User: The target is a nuclear transport factor 2 family protein from a Chloroflexota bacterium, possibly just one domain. The site spans helices, strands and loops, mixing aromatic and charged side chains.

Target sequence: MKRSATDEESIRGVATAYLESWLDGDGERMRGALHPDLAKRGLDYADGRPSGVHHLTADYMGRSAAKGPRPQFARTCEVTVLDIADNIASVKVMSEPFVDYLHLAKLEGRWSIVNVLYEDREPAN

Starting nanobody, numbered sequentially along its chain: DVQLVESGGGLVQPGGSLRLSCAASESIAGIYNMAWYRQGPGEQRELVAVIFRYGNTKYADSVKGRFTISRDNAKNMVYLLMSNLRPEDTAVYYCNRIGLEPWGQGTQVTVSS

Computed backbone of the complex, before any changes:
Amino acid sequence: MKRSATDEESIRGVATAYLESWLDGDGERMRGALHPDLAKRGLDYADGRPSGVHHLTADYMGRSAAKGPRPQFARTCEVTVLDIADNIASVKVMSEPFVDYLHLAKLEGRWSIVNVLYEDREPAN
Amino acid sequence: DVQLVESGGGLVQPGGSLRLSCAASESIAGIYNMAWYRQGPGEQRELVAVIFRYGNTKYADSVKGRFTISRDNAKNMVYLLMSNLRPEDTAVYYCNRIGLEPWGQGTQVTVSS
């Protein structure tokens, strides 16, 4: 398995752009981190238990980010590269309001996010 | 799709108080991270207050100590208690589940003498 410092740096940069664009209210930067065919899914809950899955698109994420900055959340986040294959990667991003598991793909030399699974979280006090 | 309906806005004098309410059409208000945003005249929408799914809260610096976000899971409601209101708090206020897009029409708060 080939892992280059350039690939890992690019993957981390895309994951960071995903989080920071949302914090900054930057819809263009959000769209830049995402493949246009993004499949993002999140958990829905009933009675405090997981009960369903919702779907979000790249366009939705761009519009959601653009709803203004969110400086109340810490900008320090945990980006963990779980694995890098030749042209795909798996990354965990932990922010104050979310945990996101990302799948990235390298297409025509460019890494972008193609899948997300996320849920709400609450930071420890 | 979930509908969110904000209410409780109005005209109030500086130093006054209001309680905003957010009714969700489905049982989401007590389970998810929920927020109030506001948008003043000619201004960018900004996040004002957050209530996390298990009850922790965060606030914009401009409202700390004056605003309190809360929720009532049995009624599927989120609230924003605003006290010691100032003219710069004049805005349309929106509630939302953080990270999702179904936005209501908001409720207007006007602080003027």

How should I read the answers?

Advisor: Every structure and binding outcome here comes from a prediction model, with nothing measured. Each variant is built on and compared with the best so far, called the working design.

User: What does G99D do? The binder's Gly99, in CDR3, only grazes the target's Trp22, Tyr60, Ser64 and Phe98.

Advisor: It is predicted to be advantageous and enters the working design. Asp99 hydrogen-bonds to the target's Trp22 and Ser64 and forms a salt bridge with Arg70, while its backbone bonds to Tyr60. The carboxylate probably satisfies polar partners that glycine leaves unused.

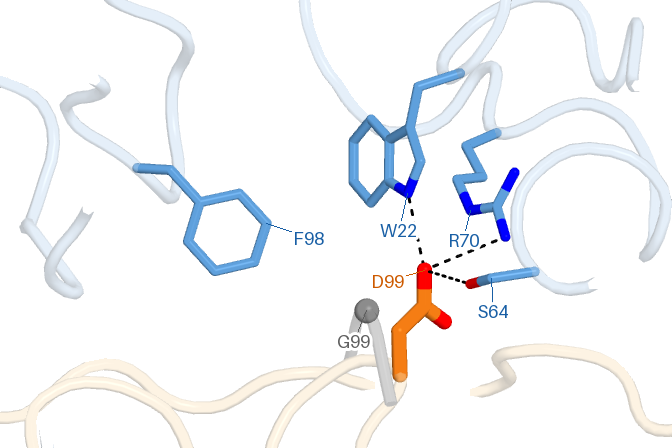
G99D near the target's Trp22, Ser64, Arg70 and Phe98, with the old side chain gray, the new one orange and target residues blue. These views use one predicted model apiece and draw its polar contacts as dashes; some don't hold up in repeat predictions, and the text doesn't count them.

User: And K58R? Lys58, in CDR2, lies against the target's Gln72 and Phe73 and pairs with Glu96.

Advisor: This is a predicted gain, and it is kept. Arg58 has the same partners, so the contacts don't explain it. Its broader charged group may simply fit them better.

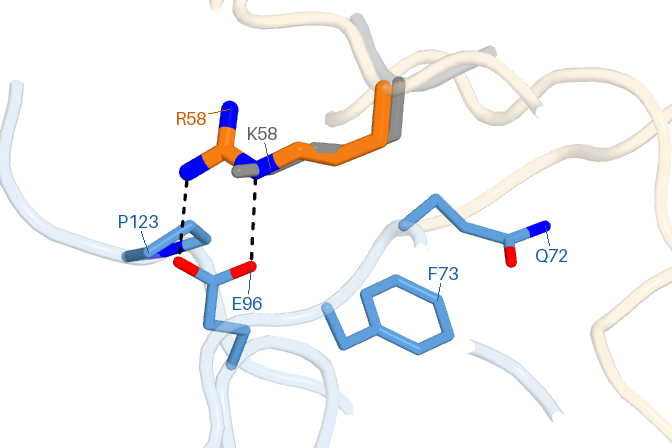
K58R beside the target's Gln72, Phe73, Glu96 and Pro123.

User: What about G30S, N33H and N56I together? In CDR1, Gly30 skims the target's Tyr45 and Gly48, while Asn33 bonds to Pro97, Asp120 and Arg121. In CDR2, Asn56 bonds to the target's Glu122, Pro123 and Asn125.

Advisor: The combination is expected to reduce affinity and is dropped. Ser30 finds no stable partner, His33 preserves the old bonds, and Ile56 only rests against the target's Pro123 and Asn125. Losing Asn56's hydrogen bonds is a plausible cause, though no edit is isolated.

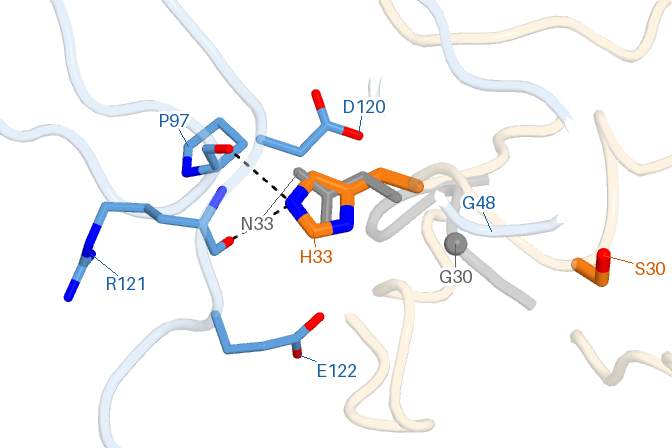
N33H and G30S with the target's Gly48, Pro97, Asp120, Arg121 and Glu122.

User: How does Y32K fare? Tyr32, in CDR1, rests on the target's Asp120.

Advisor: It is a predicted loss, so Tyr32 stays. Lys32 pairs with the target's Glu119 and lies along Asp120 to Glu122, but the binder's Asn33, Tyr54 and Asn56 each lose a bond to that stretch. The new salt bridge may come at its neighbors' expense.

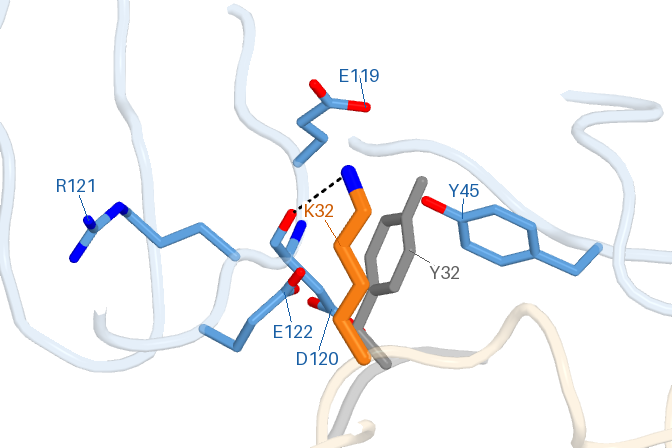
Y32K with the target's Tyr45 and Glu119 through Glu122.

User: Take G55D, R58K and E101I. Gly55 brushes the target's Glu122, and Arg58 meets Gln72, Phe73 and Glu96. Glu101, in CDR3, contacts the target's Tyr60 and pairs with Arg63.

Advisor: The set is predicted to be severely damaging and is discarded. Lys58 undoes an earlier gain, Asp55 puts an acid beside the target's Glu122, and Ile101 packs along the Tyr60 helix without the salt bridge. Any of these could contribute.

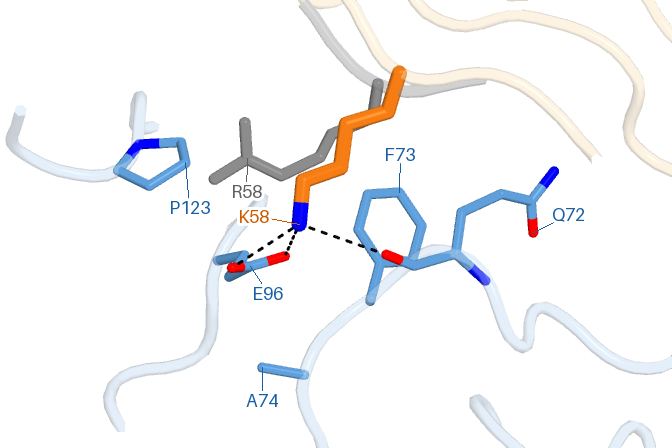
R58K with the target's Gln72, Phe73, Ala74, Glu96 and Pro123.

User: What of Y32A, R58F and D99N? Tyr32 touches the target's Asp120, Arg58 pairs with Glu96, and Asp99 engages Trp22, Tyr60, Ser64 and Arg70.

Advisor: They bring a large predicted loss and are left behind. No reliable binding arrangement emerges, so new contacts can't be described. Removing two salt-bridging charges at once may be responsible.

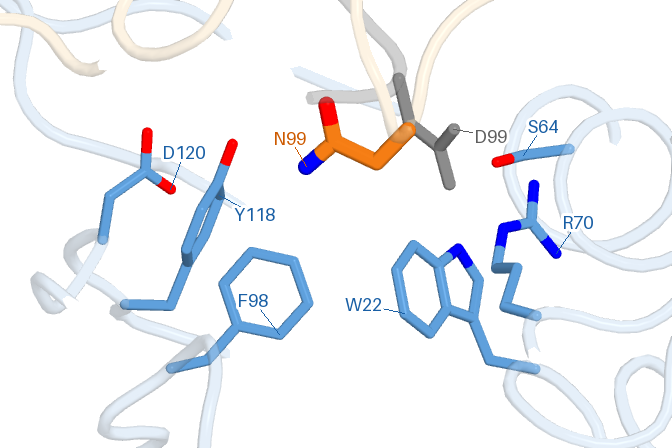
D99N with the target's Trp22, Ser64, Arg70, Phe98, Tyr118 and Asp120.

User: And R58M alone, replacing the arginine that meets the target's Gln72, Phe73 and Glu96?

Advisor: It is expected to reduce affinity, so Arg58 remains. Methionine touches all three but cannot form the salt bridge, suggesting that charge matters here beyond filling space.

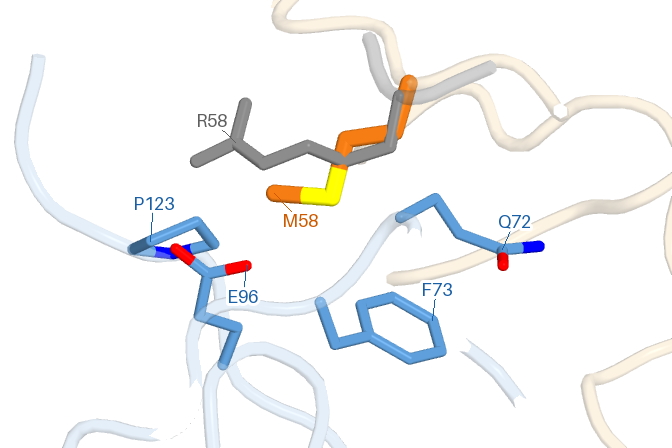
R58M beside the target's Gln72, Phe73, Glu96 and Pro123.

User: What does E101L do? Glu101 lies on the target's Tyr60, bonds to it through its backbone, and pairs with Arg63.

Advisor: The predicted loss is large, and Glu101 stays. Leu101 makes only glancing contact with the target's Tyr60 and Lys67. An acid probably suits this positively charged helix face better, which also fits the variant containing Ile101.

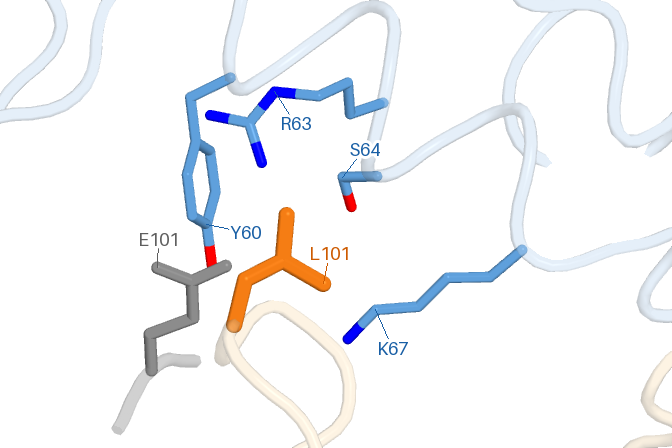
E101L with the target's Tyr60, Arg63, Ser64 and Lys67.

User: How about G30S, I31G and Y32K? Gly30 skims the target's Tyr45 and Gly48, Ile31 leans on Tyr45, and Tyr32 on Asp120.

Advisor: Together they are expected to enhance affinity, and all join the working design. Ser30 lies against the target's Tyr45 and bonds to the backbone of Asp47 and Gly48, while Gly31 makes little contact. Lys32 now reaches the target's Leu43 backbone, Tyr45 and Asp120, forming a salt bridge with the last. Since Y32K alone is a predicted loss, context matters: glycine may let the loop settle differently, though its role isn't isolated.

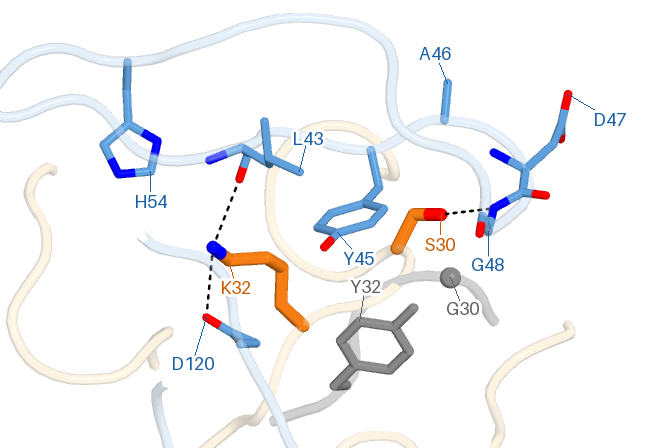
Y32K and G30S with the target's Leu43, Tyr45 through Gly48, His54 and Asp120.

User: What about F52Y? Phe52, in CDR2, nestles among the target's Phe73, Glu96, Pro97, Glu122 and Pro123.

Advisor: It is predicted to be damaging and isn't kept. Tyr52 gains a hydrogen bond to the target's Glu96 but loses Phe73. The hydroxyl may pull the ring away from its aromatic partner.

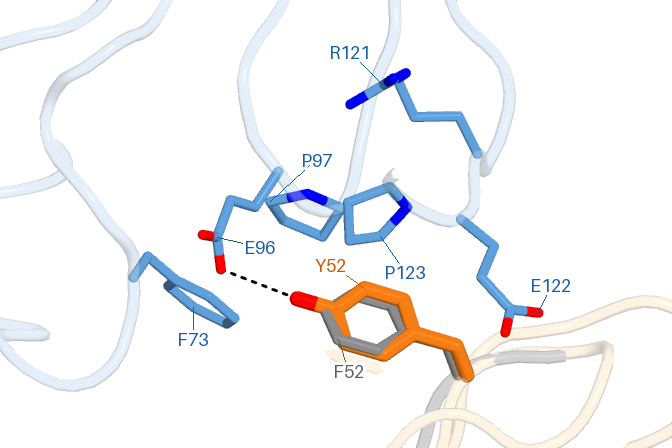
F52Y with the target's Phe73, Glu96, Pro97 and Arg121 through Pro123.

User: And D99L? Asp99 currently bonds to the target's Trp22 and Tyr60 and pairs with Arg70.

Advisor: That gives a predicted loss, so Asp99 stays. Leu99 packs against the target's Trp22, Met61, Phe98 and Tyr118, but this apparently cannot replace the carboxylate's hydrogen bond and salt bridge.

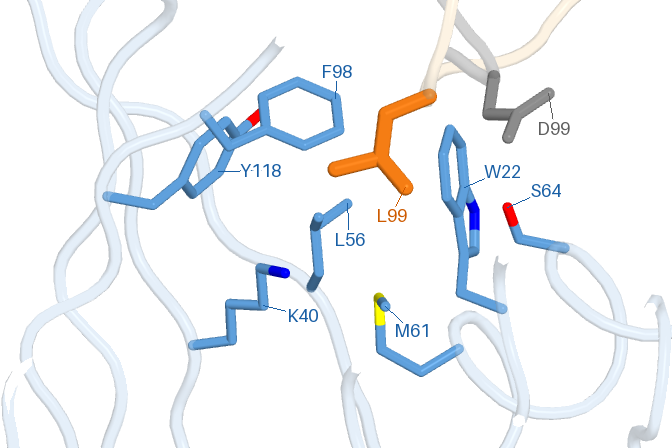
D99L among target residues including Trp22, Met61, Phe98 and Tyr118.

User: What happens with K32P? Lys32 contacts the target's Leu43 and Tyr45 and pairs with Asp120.

Advisor: It is predicted to be tolerated, with no clear change, and the working design retains Lys32. Pro32 touches only the target's Tyr45, while contacts shift elsewhere. The lysine's salt bridge therefore looks dispensable, and loop shape may matter more.

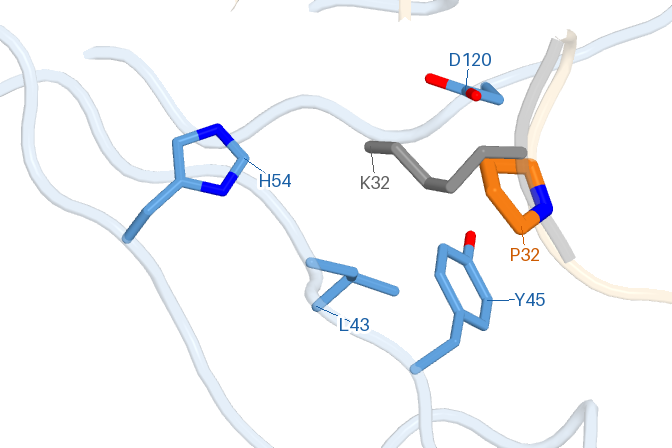
K32P with the target's Leu43, Tyr45, His54 and Asp120.

User: How does D99Y fare, replacing the aspartate that engages the target's Trp22, Tyr60 and Arg70?

Advisor: It is expected to reduce affinity and is set aside. Tyr99 keeps only the backbone bond to the target's Tyr60. As with leucine, bulk seems a poor substitute for a small acid.

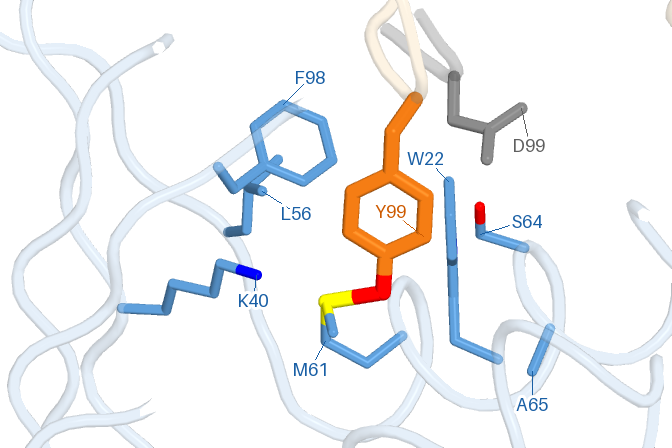
D99Y among target residues including Trp22, Met61, Ser64 and Phe98.

User: Consider N33W, V50Y and R53L. Asn33 bonds to the target's Pro97, Asp120 and Arg121. In CDR2, Val50 touches the target's Phe73, and Arg53 bonds to Tyr45 and Asp120.

Advisor: This variant is predicted to be strongly damaging and is dropped. The binder shifts: Trp33 loses the bond to the target's Pro97, Tyr50 hardly reaches Phe73, and Leu53 trades its hydrogen bonds for contact with Gly48. Crowding and lost bonds are both plausible, but can't be separated.

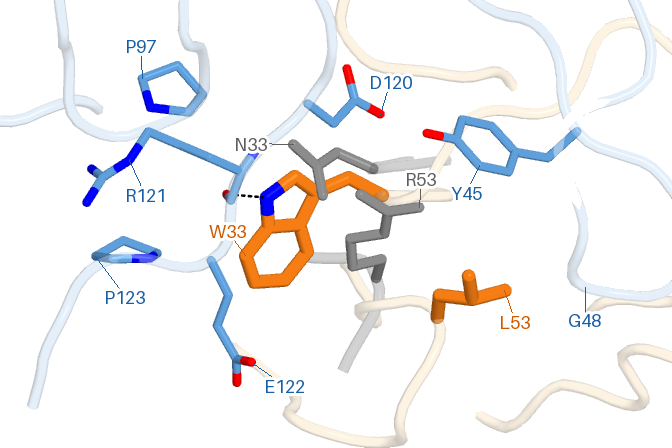
N33W and R53L with the target's Tyr45, Gly48, Pro97 and Asp120 through Pro123.

User: And E26N? Glu26, in CDR1, bonds to the backbone of the target's Asp47, close to its negative charge.

Advisor: The predicted effect is neutral, so Glu26 remains. Asn26 just grazes the target's Ala46, and the binder's Ser27 picks up a bond to Asp47. Relieved repulsion and rearranged contacts may roughly cancel.

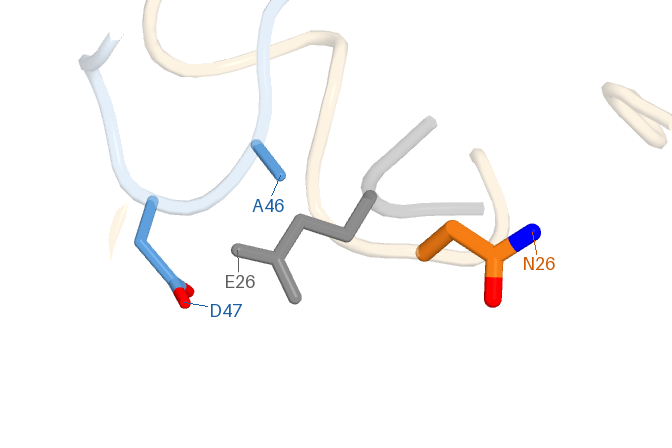
E26N beside the target's Ala46 and Asp47.

User: What does F52I do? Phe52 contacts the target's Phe73, Glu96, Pro97, Glu122 and Pro123.

Advisor: It causes a large predicted loss and isn't kept. Ile52 reaches only the target's Pro97, and the binder's Asn33 and Asn56 each lose a hydrogen bond. A flat ring probably spans this space as a branched chain cannot, consistent with tyrosine's smaller predicted loss.

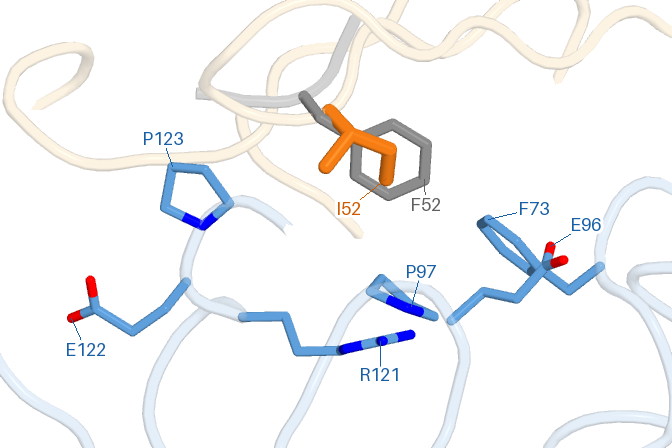
F52I with the target's Phe73, Glu96, Pro97 and Arg121 through Pro123.

User: Which design is best overall?

Advisor: The one carrying G30S, I31G, Y32K, K58R and G99D, a large predicted gain over the start, with a confidently modelled interface.

Final sequence: DVQLVESGGGLVQPGGSLRLSCAASESIASGKNMAWYRQGPGEQRELVAVIFRYGNTRYADSVKGRFTISRDNAKNMVYLLMSNLRPEDTAVYYCNRIDLEPWGQGTQVTVSS

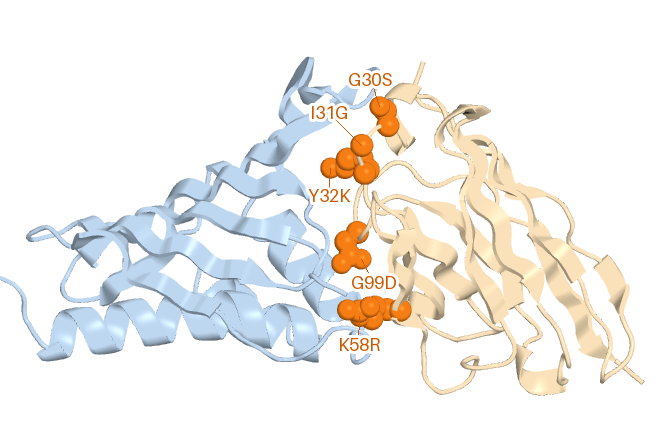
The final complex, with the target pale blue, the binder pale orange and changed side chains as orange spheres.

User: So what does this target want from a binder?

Advisor: The predictions favor an aromatic contact supported by well-placed charges. On the binder, position 52 prefers phenylalanine, between the target's Phe73, Pro97 and Pro123. Position 58 prefers arginine, facing the target's Glu96, and position 99 aspartate, facing Trp22 and Arg70. Position 101 favors glutamate by the target's Tyr60, although its salt bridge to Arg63 is absent from the final model.

The binder's Asn33, Arg53 and Asn56 supply hydrogen bonds along the target's Asp120 to Pro123 stretch and look worth keeping, though they are changed only in groups. Ser30, Gly31 and Lys32 are favored as a set, with some latitude at 32 and at 26.

The predictions argue against replacing the charges at 58, 99 or 101 with hydrophobic side chains, adding a hydroxyl to the ring at 52, or swapping that ring for a branched chain.